A glutamate on a loop, the first of three in a row, is the landmark of this site on the DUF2187 domain-containing protein from Enterococcus. The binder is an antibody Fv. All structures and binding effects here are computed estimates, untested by experiment.

Target sequence: MENITIGEKYVCQPVGASKPVIGVVEKLYVNTALIVVSSYEEEDQAQVEACNRRMIVSFNKICTQTNVA

Starting design: VH: QLQLQESGPGLVKPSETLTLTCTVSGGSISSDEEKWVWIRQPPGKGLEWIGHINFNIYAYYNPSLKSRVTVSVDTSKNQFSLKLNSVAATDTALYYCARRSYLGTPNYTSIWGQGTLVTVSS VL: QSALTQPASVSGSPGQSITISCTGTSSDIGGYDAVSWYQQHPGKAPELMIYKVSNRPSGVSDRFSGSKSGNTASLTISGLQAEDEADYYCSSYDKDRGYVFGGGTKLTVL

This is the structural model for those sequences.
Amino acid sequence: MENITIGEKYVCQPVGASKPVIGVVEKLYVNTALIVVSSYEEEDQAQVEACNRRMIVSFNKICTQTNVA
Amino acid sequence: QLQLQESGPGLVKPSETLTLTCTVSGGSISSDEEKWVWIRQPPGKGLEWIGHINFNIYAYYNPSLKSRVTVSVDTSKNQFSLKLNSVAATDTALYYCARRSYLGTPNYTSIWGQGTLVTVSS
Amino acid sequence: QSALTQPASVSGSPGQSITISCTGTSSDIGGYDAVSWYQQHPGKAPELMIYKVSNRPSGVSDRFSGSKSGNTASLTISGLQAEDEADYYCSSYDKDRGYVFGGGTKLTVL
């Protein structure tokens, strides 16, 4: 599994969002991360704003890059 | 200083495919924090959203056009493109490309190109 | 026929305030806080004046304000000036139709 780094931005599909978002990882748990959503689609506005942009995302729903070079 | 410029044919025959390209200058399209958008305006009429692409991967389309439209990104050329299949006279319009911020962005912007007129005629 | 309804035209005198309405449904304006307003001068690309119902982008005069109530959004222009003469379009989001626009309102400054 790719390393997920606190303070970095990722394309994520967090719990409760209908479309992918960009979130900054604020905290790591065993299988999930707490993200602060910085970018989202209008469809998810109510959910993102109601939770003050803080959402939970499973590690397997975080898009990470693999650097092979 | 960011600028968007549409390019493509001004005249397309019915039933053919329209392809337009938007070239981004003064900034990088490889940034995945903005929406890359196509909008059109038929002569003397209002604006119609065609589609957009997020994160260079996720494309979303106006349902009325979805069966005929594709939006794509070419990061190596700093461009994104519109393909509209099987055009008809009703596809005659001024076509705009735009870069639009997501909600949540502190300095929300919507930057449009100057537009390019496409006429569908025999 | 546009998804959102705007008056075809409005007019006002310099220094006055005017309001342009944009009426939709509970599935668009009523369902999302995603109303945008665009100003379009003849021969020019639209310029964003208001987003997210009431927010102004950097560089847009505070004479422009937006609001909504139920299924109707409003753009208010105070201290009307000659250069405000333009076409104005509202837009919103609809879960089933995506981004939708009003038919446009021609503002004339008399």

H: and L: mark the binder's heavy and light chains, and unprefixed residues are the target's. Numbering runs sequentially along each chain, not by an antibody scheme.

## Round 1: L:D33N

L:D33, in CDR-L1, makes a backbone hydrogen bond to Q45. Could L:D33N boost predicted affinity?

No, binding likely stays level. Asparagine keeps the bond, as expected of a backbone contact. The starting design remains the running best.

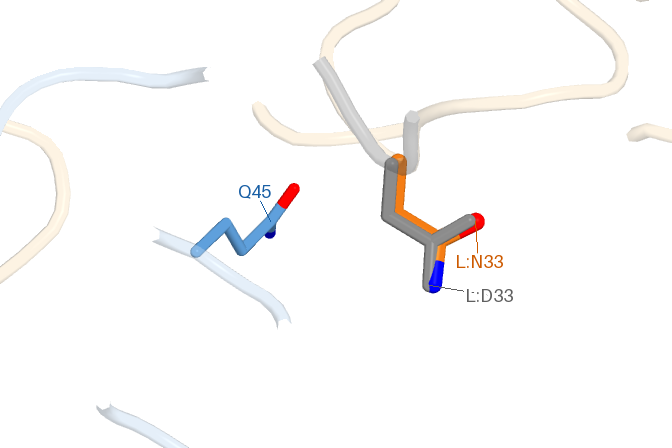
L:D33N near Q45, with the old side chain gray, the new one orange and the target's residues blue. Each close-up shows one of several predicted models, with close polar atoms joined by dashes; only those that persist from model to model count as bonds in the text.

## Round 2: H:N54R

H:N54, in CDR-H2, hydrogen-bonds to E41. Should you expect H:N54R to leave binding intact, or change it?

Expect it to stay intact. Arginine bonds to the P20 backbone instead, while H:F55 leaves P20 and H:D32 meets V68. These trades may cancel out.

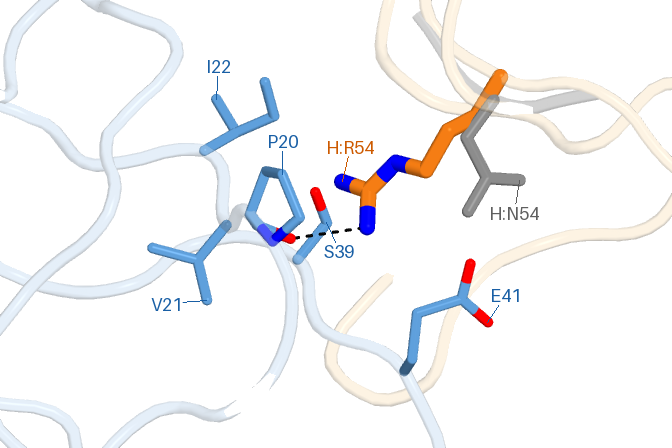
H:N54R with P20, V21, I22, S39 and E41.

## Round 3: H:E33D

H:E33, in CDR-H1, forms a salt bridge with K9 and rests against I22. Is the H:E33D variant predicted to bind more tightly than the running best?

No, about as tightly. The shorter acid keeps the bridge and exchanges I22 for a hydrogen bond to S39, apparently an even swap.

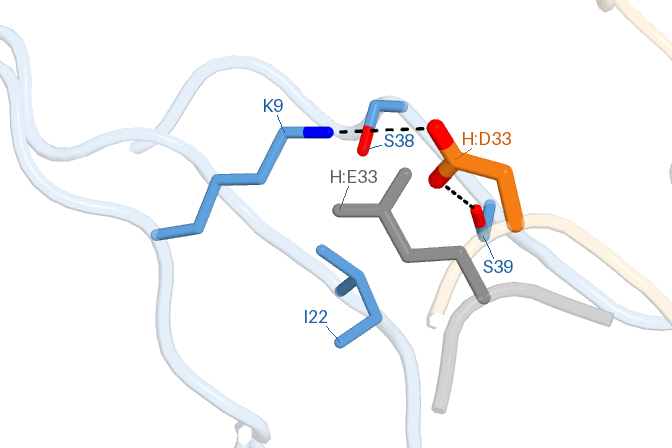
H:E33D with K9, I22, S38 and S39.

## Round 4: H:Y102G

H:Y102, in CDR-H3, lies against S39 and Y40. Is it true that H:Y102G would leave modeled binding unaffected?

Yes, essentially unaffected. Glycine only grazes those residues, and H:H52 loses its hydrogen bond to E41. A new bond between the backbones of H:T105 and S38 may compensate.

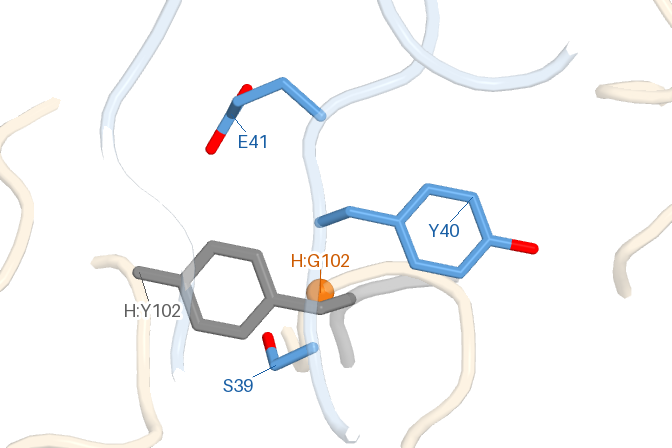
H:Y102G with S39, Y40 and E41.

## Round 5: H:Y58W

H:Y58, in CDR-H2, sits against P20. Does H:Y58W reduce predicted affinity?

No, it seems steady. Tryptophan also covers P20, suggesting that either aromatic suits the proline ring. Elsewhere, H:I57 reaches N67 and L:Y99 loses its hydrogen bond to E41.

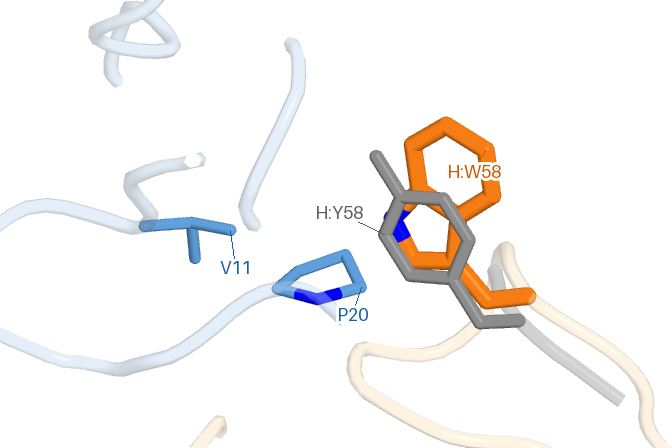
H:Y58W with V11 and P20.

## Round 6: H:N54M

The running best still has H:N54 hydrogen-bonded to E41. Could H:N54M boost predicted affinity?

Yes, it likely does. Methionine lies against E41 without that bond. A flexible, nonpolar chain may fit the glutamate's carbon stem while H:K35 pairs with its charge. H:N54M is carried forward.

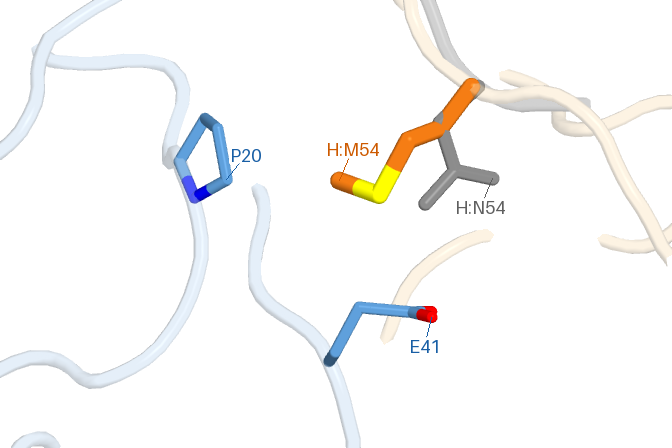
H:N54M with P20 and E41.

## Round 7: L:D33N

With H:M54 in place, L:D33 still makes its backbone bond to Q45. Should you expect L:D33N to change binding now?

No, expect it to stay intact. The bond persists, seemingly indifferent to the side chain's charge.

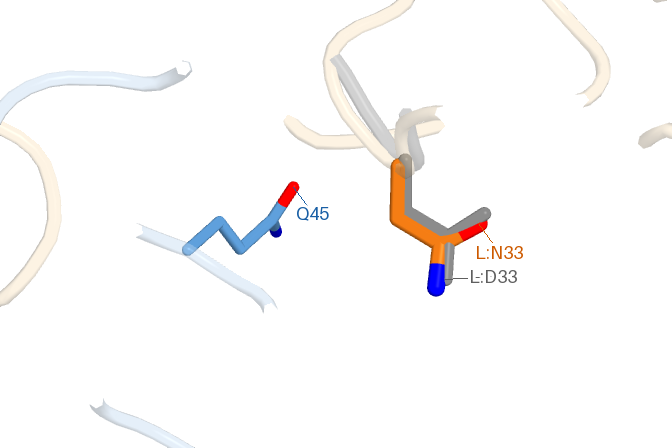
L:D33N with Q45.

## Round 8: H:Y102L

In the running best, H:Y102 touches only S39. Is the H:Y102L variant predicted to bind more tightly?

Yes, more tightly. Leucine nestles against S39, Y40 and E41, so its branched shape probably fits this stretch better than a flat ring, while supplying contact that glycine cannot. H:Y102L joins the running best.

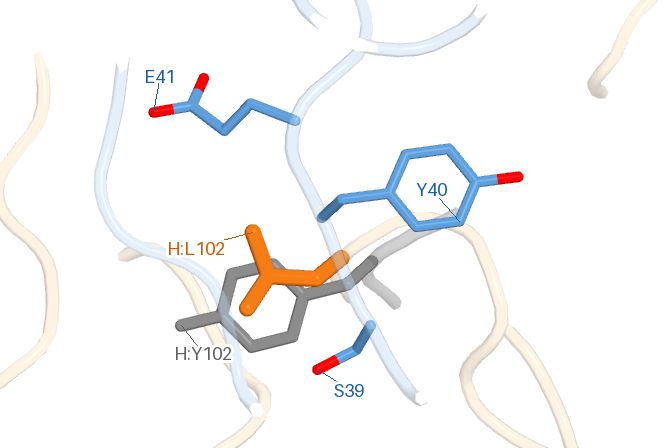
H:Y102L with S39, Y40 and E41.

## Round 9: L:D33N

The backbone bond from L:D33 to Q45 is also present alongside H:L102. Is it true that L:D33N would leave computed binding unaffected?

Yes, essentially unaffected. Asparagine again makes the same bond, which probably explains the tie. Aspartate stays.

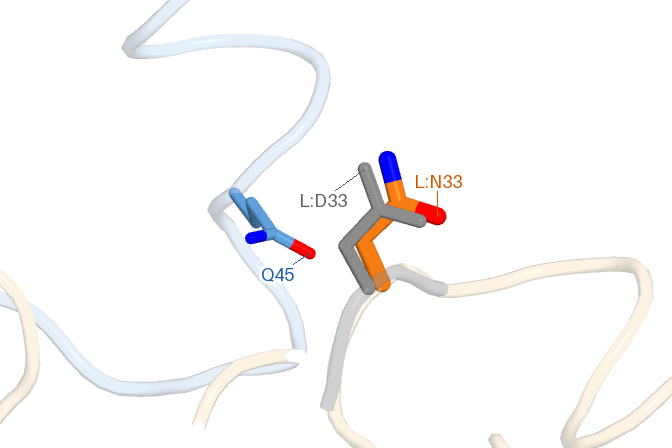
L:D33N beside Q45.

## Round 10: H:Y60R

H:Y60, in CDR-H2, leans on K19. Does H:Y60R reduce predicted affinity?

Yes, it seems to decrease. Arginine forms a salt bridge with E41 but brings positive charge near K19. The binder shifts, bringing H:D32 to K9 and S38, while H:E33 loses its bridge to K9, H:K35 its bridge to E42, and H:M54 its contact with P20. Lost ring packing and charge repulsion may both contribute.

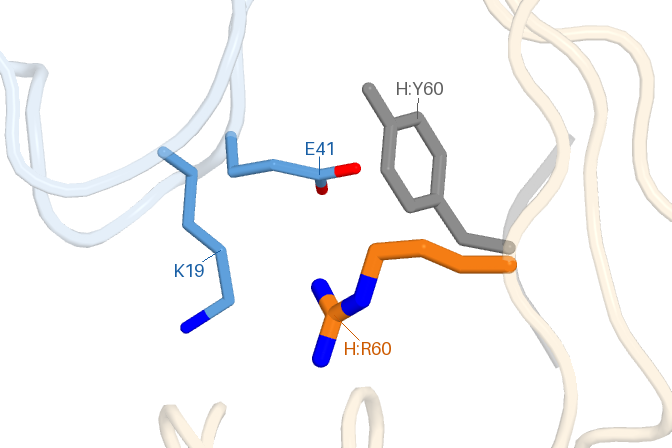
H:Y60R with K19 and E41, the old binder superimposed on the new pose.

## Round 11: H:L103D

H:L103, in CDR-H3, bonds backbone to backbone with Y40 and fits against Y40, E42 and Q45. Could H:L103D boost predicted affinity?

No, it likely reduces it. Aspartate keeps the backbone bond and hydrogen-bonds to Q45, but places negative charge beside E42. The salt bridge from H:R100 to E42 also disappears. Trading nonpolar contact for repulsion is the probable cost.

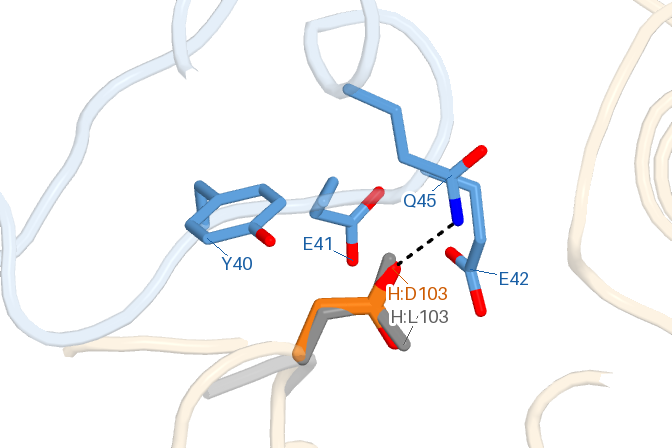
H:L103D with Y40, E41, E42 and Q45.

## Round 12: H:L102P

H:L102 spans S39, Y40 and E41. Should you expect H:L102P to leave binding intact, or change it?

Expect a change for the worse. Proline reaches only S39, and H:M54 leaves P20, though H:E33 gains I22 and H:F55 gains V21. Proline probably fills the space less well than leucine and may constrain the loop.

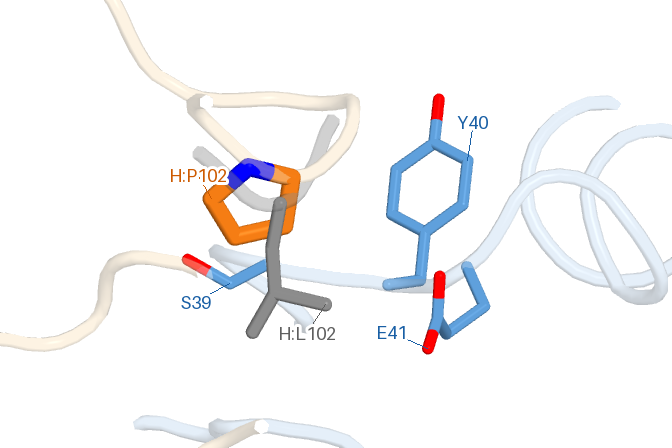
H:L102P with S39, Y40 and E41.

## Round 13: H:Y60K

H:Y60 still rests on K19. Is the H:Y60K variant predicted to bind more tightly than the running best?

No, far less tightly. Lysine leaves K19 for a salt bridge with E43, and H:L102 loses E41. Both basic replacements give up the ring's contact with K19, a plausible shared cause, though the contacts do not explain why lysine costs more.

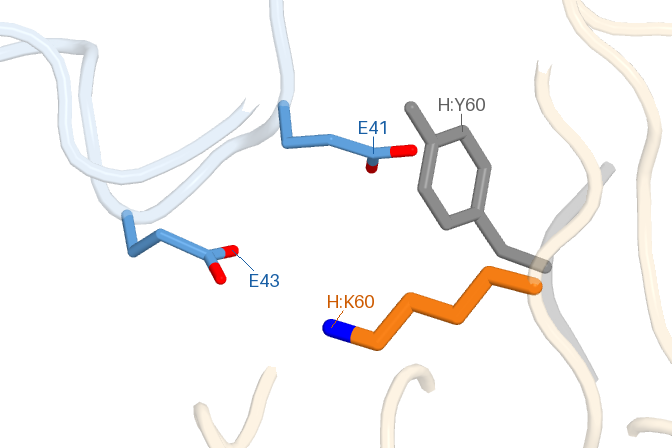
H:Y60K with E41 and E43, the old binder superimposed on the new pose.

## Round 14: H:E33Q

H:E33 pairs its charge with K9. Is it true that H:E33Q would leave modeled binding unaffected?

Yes, essentially unaffected. Glutamine makes no lasting target contact, while H:F55 picks up V21. The salt bridge apparently adds little, perhaps because water satisfies these charges about as well.

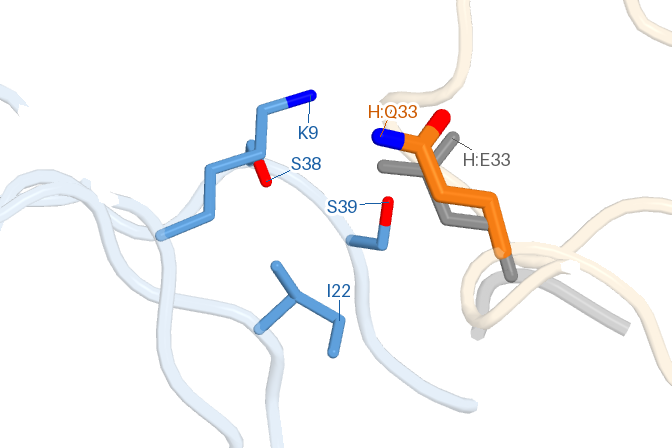
H:E33Q with K9, I22, S38 and S39.

## Round 15: H:M54H

In the running best, H:M54 touches P20 and E41. Does H:M54H reduce predicted affinity?

Yes, it seems to fall sharply. Histidine touches and hydrogen-bonds to E41 but misses P20, and H:R100 loses its bridge to E42. A rigid, polar ring may fit poorly where methionine can bend. As with asparagine, a hydrogen bond seems no substitute for nonpolar fit.

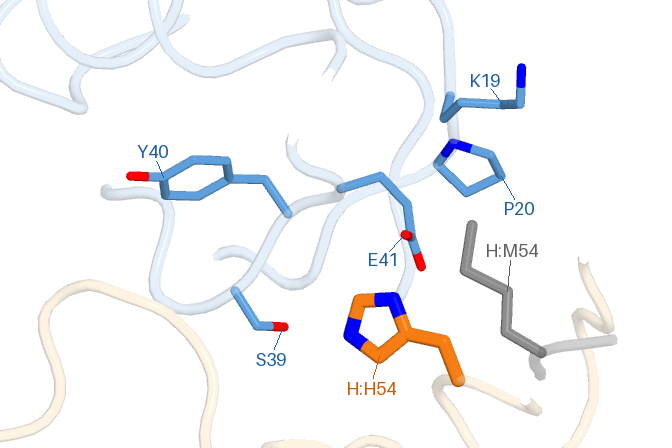
H:M54H with K19, P20, S39, Y40 and E41.

## Round 16: H:R100Y

H:R100, in CDR-H3, forms a salt bridge with E42. Could H:R100Y boost predicted affinity?

No, binding likely stays level. Tyrosine finds no stable partner, H:M54 leaves P20 and H:L102 leaves E41, while H:E33 gains S38 and S39. Either the gains compensate or the lost contacts matter little, so those losses alone may not explain earlier declines.

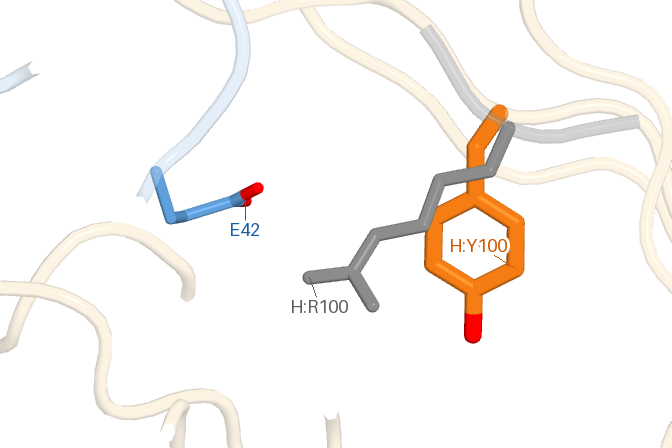
H:R100Y with E42.

## Round 17: H:K35R

H:K35, in CDR-H1, forms salt bridges with E41 and E42. Should you expect H:K35R to leave binding intact, or change it?

Expect a change for the better. Arginine keeps the bridges and also lies against E41, while H:E33 meets S39. Its broad, flat guanidinium group probably adds close contact to the charge pairing. H:K35R is kept.

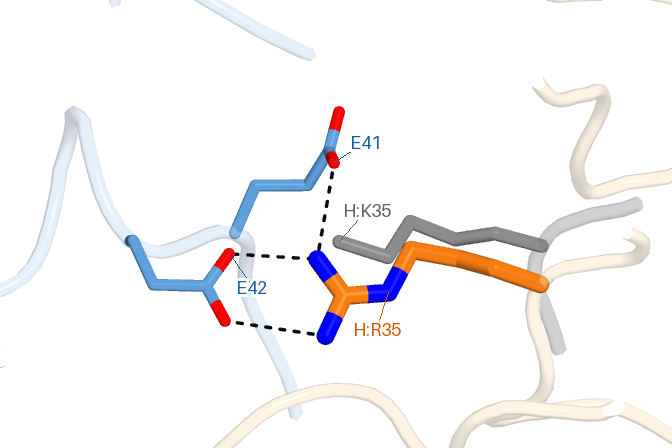
H:K35R with E41 and E42.

## What this target wants

The overall best is H:K35R + H:N54M + H:Y102L, predicted to bind far better than the starting design, with a confidently modeled interface.

Final design: VH: QLQLQESGPGLVKPSETLTLTCTVSGGSISSDEERWVWIRQPPGKGLEWIGHIMFNIYAYYNPSLKSRVTVSVDTSKNQFSLKLNSVAATDTALYYCARRSLLGTPNYTSIWGQGTLVTVSS VL: QSALTQPASVSGSPGQSITISCTGTSSDIGGYDAVSWYQQHPGKAPELMIYKVSNRPSGVSDRFSGSKSGNTASLTISGLQAEDEADYYCSSYDKDRGYVFGGGTKLTVL

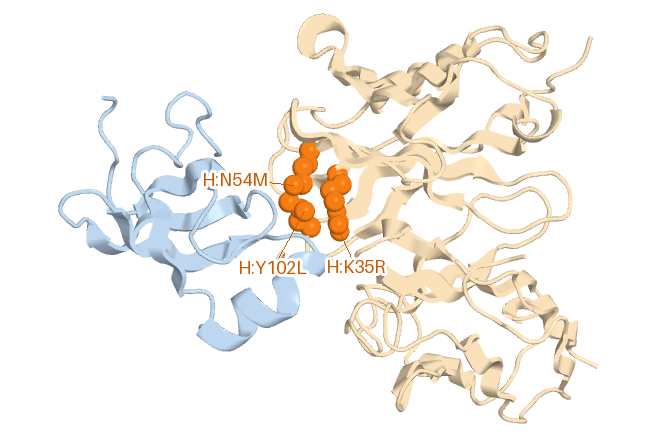
The final complex, with the target pale blue, the binder pale orange and the side chains of H:K35R + H:N54M + H:Y102L as orange spheres.

The predictions favor surrounding E41 with both charge pairing and nonpolar contact: arginine at H:35, flexible methionine at H:54 and branched leucine at H:102. They also favor keeping nonpolar H:L103 against Y40, E42 and Q45, and aromatic H:Y60 against K19.

Other modeled contacts go untested by substitution. H:F55 covers V11, P20 and I22, hydrogen bonds from H:H52, L:Y93 and L:Y99 reach the glutamate run from E41 to E43, and L:K52 pairs with E49. The substitutions tried at L:33, H:33, H:58 and H:100 make little predicted difference.

The predictions disfavor aspartate at H:103, proline at H:102, histidine at H:54 and lysine or arginine at H:60. Even on this acidic site, they favor preserving a close fit over trading it for a new salt bridge.